# An Antibody Fv Against a HicA-Family Toxin

## The site and the starting interface

The most distinctive feature of this site is a strand glutamate set directly after two arginines, an acid beside a strongly basic patch. The target is a type II toxin-antitoxin system HicA family toxin from Verrucomicrobiota, and the binder is an antibody Fv. Every structure, contact and outcome given here was computed by a model; none was measured.

Target sequence: MSRYASNQDVVRFFASHGIEVTHVRREGDLRHLRVKDHPLTLPMPASPDECLRIVRECIESISKPGA

Starting design: VH: EVQLVESGGGLVQPGGSLRLSCAASEITFRFSLIRWVRQAPGKGLEWVSDIVVGSYTRYADSVKGRFSISRDNSKNTMYLQMSDLRAEDTAVYYCARLKIVGDSLSWVWGQGTTVTVSS VL: DIQMTQSPASLSASVGDRVTISCQASQDVKNSLNWYQHKPGRAPKLLIFDANKLTTGVPSRFSGSGSGTHFTLTISSLQPEDIATYYCLQTDSNLFTFGGGTKVEIK

Folding the sequences together gives this model.
């Protein structure tokens, strides 16, 4: 994911893959966001595929506890 | 509620080393951004270092090359390895992490651990 | 780096007084400004987030205002338990940056 992408571009990118993210904020080469009521910070030098993997793993993790 | 507990502070001589720990009790620890922040006596709060998912790390210029942050996800613990300690490193060290508060992303803090660097 | 300047550095006031603390950012931080209360030996406590939003459980005598580069924290009626150091923190920039703090004491 480009560290120069806008917050809107980040939201659109995840939406095109069926993932809703909100509260997107930039902090230099970091991007803070909310996914399924969990805060998550992405290192924006990471590739788009790596960002997708991280977010999907986070969603899976928060969906498992309590089963 | 998730709580953060710092430990490992103490008295150390200049040039010495110390490892701080920040323990959290949450299953999603490896996805959390966690930071070290310090407060020297009579001074304000100063950012020291952070670690994000994928072992991406950042450091304040004042500690680069001397401090190393790491994370053990199996123990839900973050570490700050401090080396070549100097008098100006004397401070209360806090860990902090992001949390959702209302509609916002905000920081939650531990109670701190004291590091004193003195002859 | 962004610099955050708080004023005053310390103040002394009576119970029931209105207290106002200022925070100035060297760059526009929009509304990304939080206020913390810190008592020695305790974790910093979030009072106000996003410039003017009161954290759940914080007494309504605390309020925040401002945007951009100038922000204020107000305690409408100072209480003995409000003895603490208060910090502003900007969360907009590359590194989040604290103000130098304002120590509040009772006369």
């Amino acid at each position: 994911m480009s560290r120069y992408a806008s917050n809107q571009d980040v939201v659109r990118f995840f939406a095109s893959h069926g993932i809703e993210v909100t509260h997107v904020r930039r902090e230099g080469d970091l991007r803070h966001l909310r996914v399924k009521d969990h805060p998550l910070t992405l290192p924006m030098p990471a590739s788009p595929d790596e960002c997708l993997r991280i977010v999907r793993e986070c969603i899976e993790s928060i969906s498992k506890p309590g089963a | 509620e998730v709580q953060l507990v710092e430990s490992g502070g103490g008295l150390v001589q200049p040039g010495g080393s110390l490892r701080l720990s920040c323990a959290a009790s949450e299953i999603t620890f490896r996805f959390s951004l966690i930071r070290w922040v310090r407060q020297a006596p009579g001074k304000g709060l100063e950012w020291v270092s952070d670690i994000v998912v994928g072992s991406y790390t950042r450091y304040a210029d004042s500690v680069k090359g001397r401090f190393s942050i790491s994370r053990d996800n199996s123990k839900n613990t973050m570490y700050l390895q401090m080396s070549d300690l100097r008098a100006e490193d004397t401070a209360v060290y806090y860990c902090a992490r992001l949390k959702i508060v209302g509609d916002s992303l905000s920081w939650v803090w531990g109670q701190g651990t004291t590091v004193t660097v003195s002859s | 780096d962004i610099q955050m300047t708080q004023s005053p550095a310390s103040l002394s006031a009576s119970v029931g007084d209105r207290v106002t603390i200022s925070c100035q950012a060297s760059q526009d931080v929009k509304n990304s400004l939080n206020w913390y209360q810190h008592k020695p030996g305790r974790a910093p406590k979030l009072l106000i987030f996003d410039a003017n939003k009161l954290t759940t459980g914080v007494p309504s005598r605390f309020s925040g205002s401002g945007s951009g580069t100038h922000f204020t924290l107000t305690i409408s009626s100072l209480q003995p338990e409000d003895i603490a150091t208060y910090y502003c923190l900007q969360t907009d920039s590359n590194l989040f940056t604290f103000g130098g703090g304002t120590k509040v004491e009772i006369k």

Residues are numbered sequentially along each chain. The glutamate is target Glu27, after Arg25 and Arg26. In the starting model, heavy-chain Arg35 formed a salt bridge with Glu27, and light-chain Asp50 formed one with Arg25. Heavy-chain Phe31 lay against Leu40 and the helix residues Glu57, Cys58 and Ser61. Each trial was compared with the parent sequence, the best design so far.

## Heavy-chain CDR1 and CDR3 over the strands

Trial 1 combined the heavy-chain mutations R35W + L105N, in CDR1 and CDR3. The pair came out behind in the prediction, and the parent sequence was kept. Arg35 had paired with target Glu27, and Leu105 had packed against His23, His32 and Pro39; neither replacement kept a steady target contact. Neutral tryptophan cannot replace arginine's charge, a likely part of the loss, though the mutations were not separated.

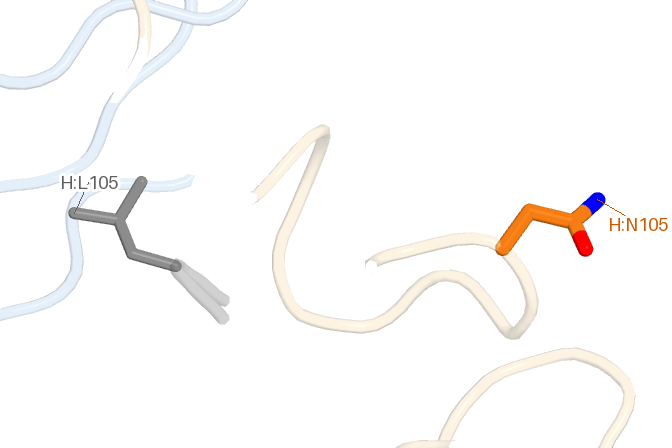
Heavy-chain L105N, with the old binder laid onto the new pose, the old side chain in gray and the new one in orange; no target residue, which would be blue, is close enough to be drawn. In every panel, a dashed line is a polar contact in that particular model; the text follows the consensus of the predictions, so the two can differ.

Trial 2 carried heavy-chain F31Y + S104V, again in CDR1 and CDR3. It came out level with the parent sequence, which stayed in place. Tyr31 kept all of Phe31's contacts with target Leu40, Glu57, Cys58 and Ser61, while residue 104 went from a marginal contact with His23 and Arg25 to none. Retention of the aromatic ring probably explains why so little changed.

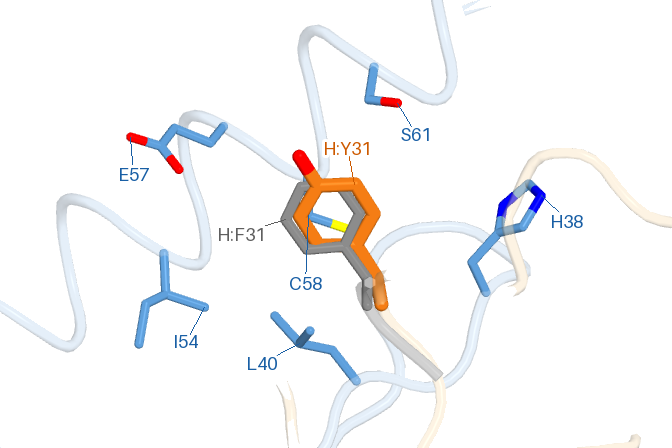
Heavy-chain F31Y near target His38, Leu40, Ile54, Glu57, Cys58 and Ser61.

## Heavy-chain CDR2 beside the Gly28–Asp29 loop

Trial 3 paired two heavy-chain CDR2 mutations, Y56G + R58H. It came out far behind in the prediction, so the parent sequence was unchanged. Tyr56 had hydrogen-bonded to target Asp29 and packed on Leu30 and Pro43; Arg58 had formed salt bridges with Glu27 and Asp29. The model placed the variant too uncertainly for new contacts to be read. Glycine has no side chain to cover Leu30 and Pro43, which may have contributed, but the pair hides each mutation's share.

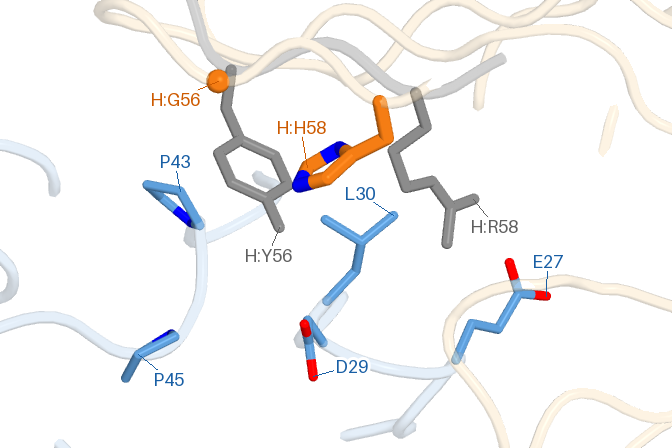
Heavy-chain Y56G and R58H near target Glu27, Asp29, Leu30, Pro43 and Pro45.

Trial 4 joined heavy-chain V53M in CDR2 with L105Q in CDR3. The prediction put it behind, and the parent sequence was retained. Residue 53 exchanged packing on target Ile54 for packing on Leu40, Glu57 and Cys58. Gln105 gave up Leu105's contacts with His23, His32 and Pro39 for hydrogen bonds to Arg25 and Glu27. The Fv also adopted a different pose, and the contacts alone do not explain the deficit.

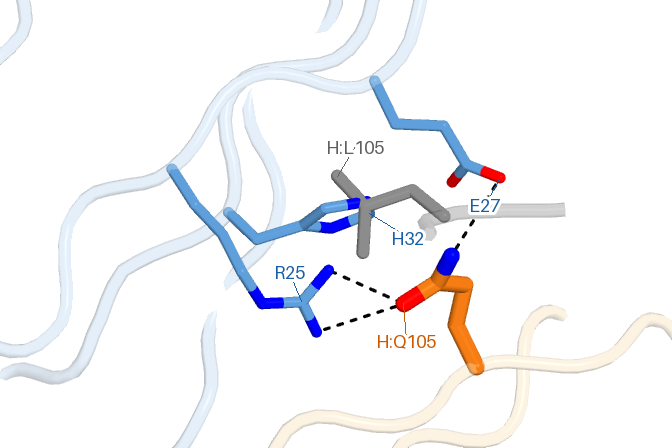
Heavy-chain L105Q near target Arg25, Glu27 and His32, with the old binder laid onto the new pose.

Trial 5 put heavy-chain Y56F in CDR2 together with light-chain D92E in CDR3. The two designs came out about even, and the parent sequence was not replaced. Phe56 lost the contacts with target Asp29 but still packed on Leu30 and Pro43. Light-chain Glu92 gained a salt bridge and a backbone hydrogen bond to Arg26, while light-chain Asp50 lost its salt bridge with Arg25. The ring at position 56 may matter more than its hydroxyl, although the light-chain changes could have masked a cost.

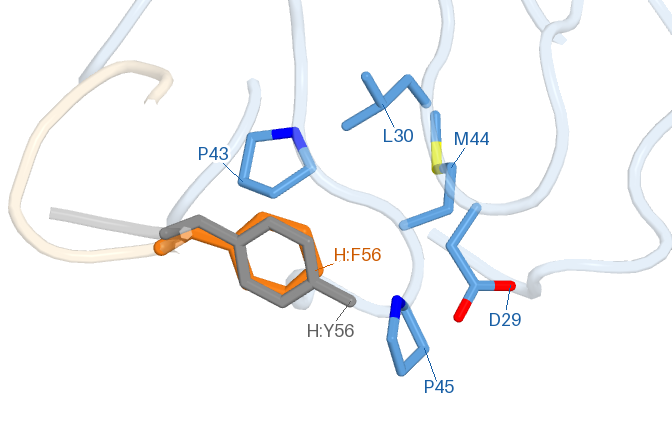
Heavy-chain Y56F near target Asp29, Leu30, Pro43, Met44 and Pro45.

Trial 6 tested heavy-chain R58N in CDR2 with light-chain N94S in CDR3. This pair came out far behind, leaving the parent sequence as it was. Arg58 had bridged target Glu27 and Asp29, and the side chain of light-chain Asn94 had hydrogen-bonded to the backbone of Gly28. The variant had no reliable modelled placement. Neutral asparagine cannot form arginine's salt bridges, a possible factor, but neither mutation was tested alone.

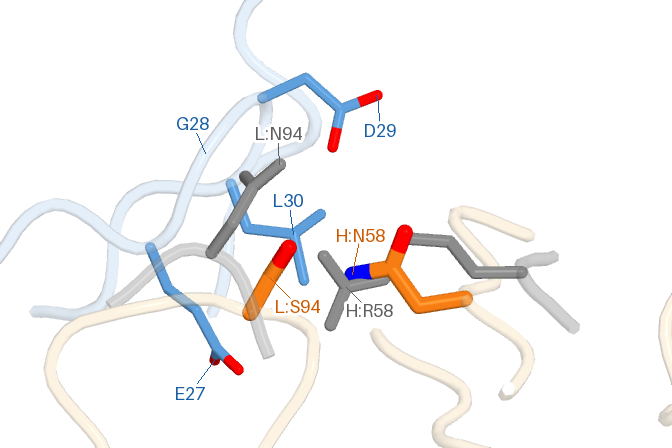
Light-chain N94S and heavy-chain R58N near target Glu27, Gly28, Asp29 and Leu30, with the variant laid onto the earlier design's pose.

Trial 7 introduced G54F + R58T, both in heavy-chain CDR2. It came out ahead in the prediction, and both mutations entered the parent sequence. Gly54 had made no steady contact, whereas Phe54 packed on target Pro43, Ala46, Glu50 and Ile54. Thr58 touched nothing steadily, so Arg58's salt bridges were gone. A large aromatic surface against Pro43 and Ile54 plausibly outweighed that loss. Light-chain contacts shifted too, with Asn34 now hydrogen-bonding to Glu27, so the gain cannot be assigned to G54F alone.

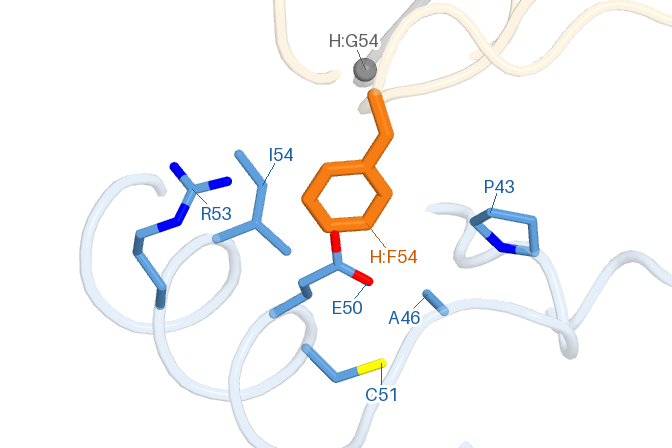
Heavy-chain G54F near target Pro43, Ala46, Glu50, Cys51, Arg53 and Ile54.

## The helix face and the basic strand

Trial 8 combined heavy-chain F31G in CDR1 with light-chain D50Y in CDR2. It came out far behind, and the parent sequence held. Phe31 had covered target Leu40, Ile54, Glu57, Cys58 and Ser61; Gly31 retained only a backbone-to-backbone hydrogen bond with Thr41. Light-chain Tyr50 lost Asp50's packing on Arg25. Loss of the nonpolar ring is a reasonable partial explanation, with the light-chain contribution unresolved.

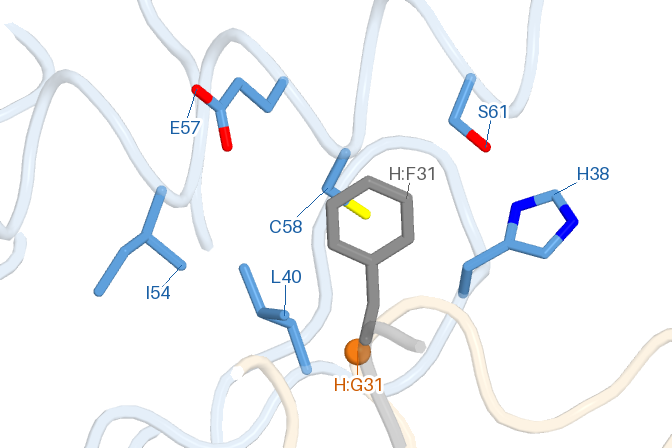
Heavy-chain F31G near target His38, Leu40, Ile54, Glu57, Cys58 and Ser61.

Trial 9 changed two heavy-chain CDR3 positions, V101E + L105E. The variant came out ahead, and both mutations joined the parent sequence. Leu105 had packed on target His23 and His32; Glu105 packed on His23 and Arg25, hydrogen-bonded to His23 and formed a salt bridge with Arg25. Residue 101 had no steady contact before or after. An acid facing the basic patch is a plausible source of the gain, although V101E was never isolated.

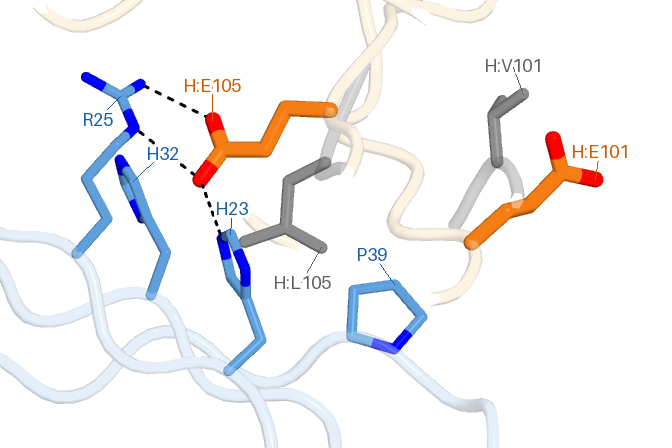
Heavy-chain L105E and V101E near target His23, Arg25, His32 and Pro39.

Trial 10 placed S32T + R35Y in heavy-chain CDR1. It fell far behind in the prediction, and the parent sequence was kept. Thr32 gained packing on target Pro39 where Ser32 had only grazed His38, but Tyr35 lost Arg35's salt bridge and made just a slight contact with Glu27. Heavy-chain Thr28 also lost its hydrogen bond to His38. The missing positive charge opposite Glu27 probably mattered, as it may have with tryptophan at this position.

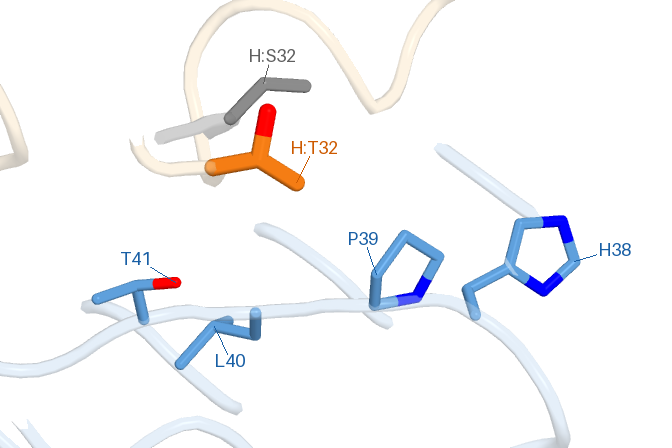
Heavy-chain S32T near target His38, Pro39, Leu40 and Thr41.

## Both chains around the arginines and the helix

Trial 11 brought together heavy-chain F31N in CDR1 and light-chain F96L in CDR3. It came out far behind, with no change to the parent sequence. Asn31 lost all of Phe31's steady contacts, and light-chain Leu96 no longer packed on target Glu27. A small polar side chain is a poor substitute for an aromatic ring beside Leu40 and Ile54, but the leucine may also have contributed.

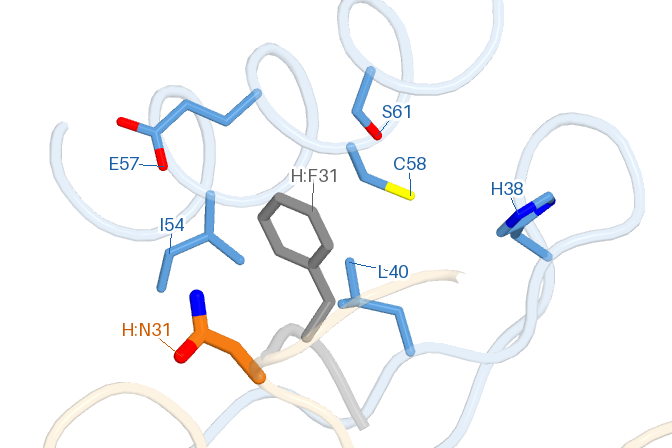
Heavy-chain F31N near target His38, Leu40, Ile54, Glu57, Cys58 and Ser61.

Trial 12 joined heavy-chain D103N with light-chain S93D, both in CDR3 loops. Neither side pulled ahead in the prediction, and the parent sequence remained. Asp103 had only skimmed target Thr22 and His23; Asn103 made a backbone hydrogen bond to His23. Light-chain residue 93 stayed at the margin of Gly28. Both positions contributed little contact, which fits the lack of change.

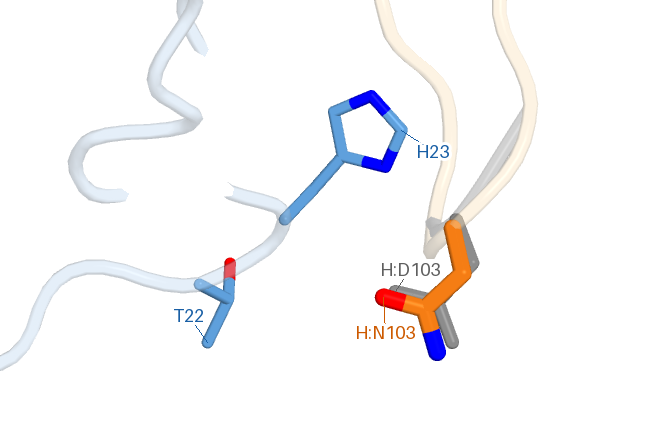
Heavy-chain D103N near target Thr22 and His23.

Trial 13 paired heavy-chain E105Y in CDR3 with light-chain F49K in the framework. It came out far behind, and the parent sequence stood. Tyr105 packed on target Glu27 but lost Glu105's bonds to His23 and Arg25. Light-chain Lys49 exchanged Phe49's packing on Arg25 for a faint contact with Glu27. Neutral tyrosine cannot restore the salt bridge, a probable factor, though the pose also shifted and the lysine may have added to the cost.

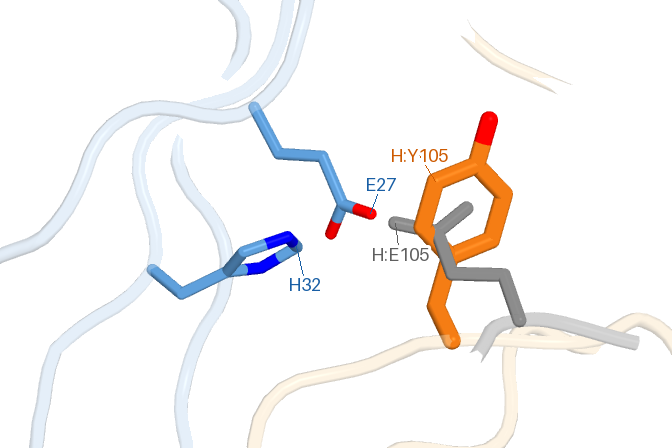
Heavy-chain E105Y near target Glu27 and His32, with the old binder laid onto the new pose.

Trial 14 tested heavy-chain R30T with light-chain K30W, both in CDR1 loops. The pair came out behind, and the parent sequence was not altered. Arg30 had only brushed target Ser61, and light-chain Lys30 had sat near the like-charged Arg26; neither replacement made a steady contact. These local changes do not explain the result. Elsewhere, heavy-chain Phe31 lost packing on Ile54 and Phe54 lost packing on Pro43.

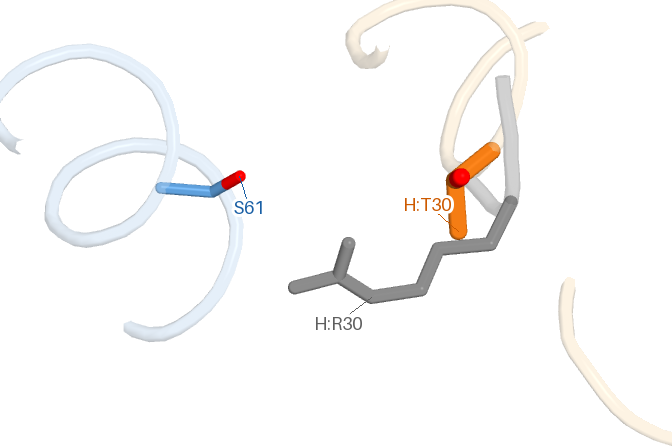
Heavy-chain R30T near target Ser61.

Trial 15 combined heavy-chain V52R in CDR2 with light-chain D92E in CDR3. It came out far behind in the prediction, and the parent sequence was retained. Val52 had packed on target Leu30, Thr41 and Pro43; Arg52 kept only Leu30. Light-chain Glu92 preserved Asp92's salt bridge and backbone hydrogen bond to Arg26. A charged side chain probably suited the nonpolar surface poorly, although the pair does not prove that V52R caused the whole loss.

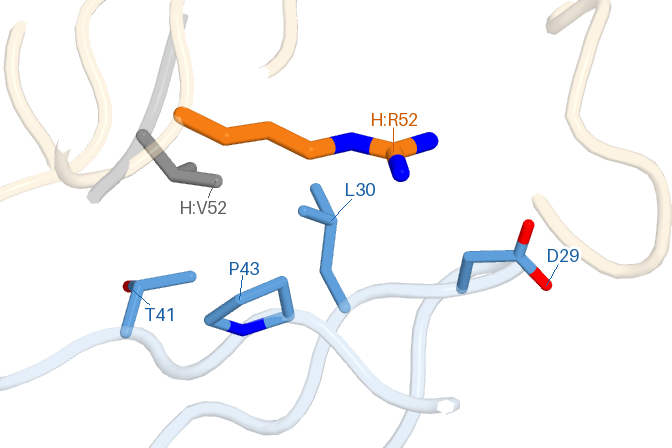
Heavy-chain V52R near target Asp29, Leu30, Thr41 and Pro43.

## The resulting complex

The best design overall was the one from trial 9, carrying heavy-chain G54F, R58T, V101E and L105E. It came out far ahead of the starting design in the prediction.

Final design: VH: EVQLVESGGGLVQPGGSLRLSCAASEITFRFSLIRWVRQAPGKGLEWVSDIVVFSYTTYADSVKGRFSISRDNSKNTMYLQMSDLRAEDTAVYYCARLKIEGDSESWVWGQGTTVTVSS VL: DIQMTQSPASLSASVGDRVTISCQASQDVKNSLNWYQHKPGRAPKLLIFDANKLTTGVPSRFSGSGSGTHFTLTISSLQPEDIATYYCLQTDSNLFTFGGGTKVEIK

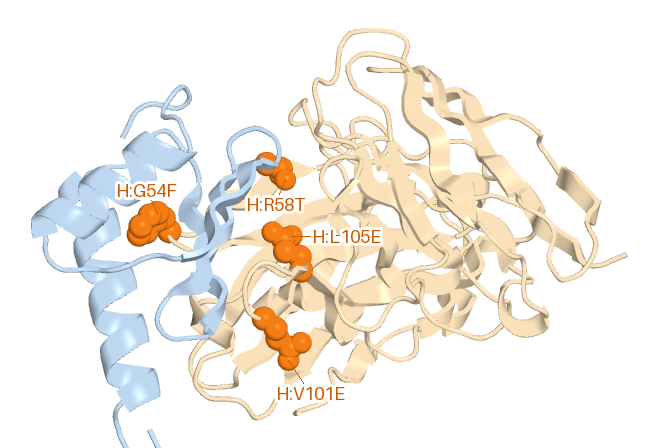
The whole final complex, with the target in pale blue, the binder in pale orange and the side chains that differ from the start as orange spheres.

## What this target wants from a binder

The predictions favored an aromatic side chain at heavy-chain position 31, against Leu40 and the helix: tyrosine matched phenylalanine, while both pairs containing glycine or asparagine fell far behind. They also favored a compact nonpolar residue at 52, an aromatic at 56 and, with less certainty about its separate effect, phenylalanine at 54.

Charge appeared to matter around Glu27 and the arginines. Arginine at heavy-chain position 35 suited Glu27, and both neutral aromatic replacements accompanied losses. Glutamate at heavy-chain position 105 suited Arg25 and His23. On the light chain, either acid at position 92 could pair with Arg26, while the value of Asp50 and Phe96 remained unresolved.

The predictions advised against opening gaps at positions 31 and 56, placing a charge at 52, or removing the charges at 35 and 105. Heavy-chain Arg58 was not indispensable: threonine was accepted alongside Phe54, even though other replacements there had come with large losses. Because the mutations were tested in pairs, each of these preferences remains provisional.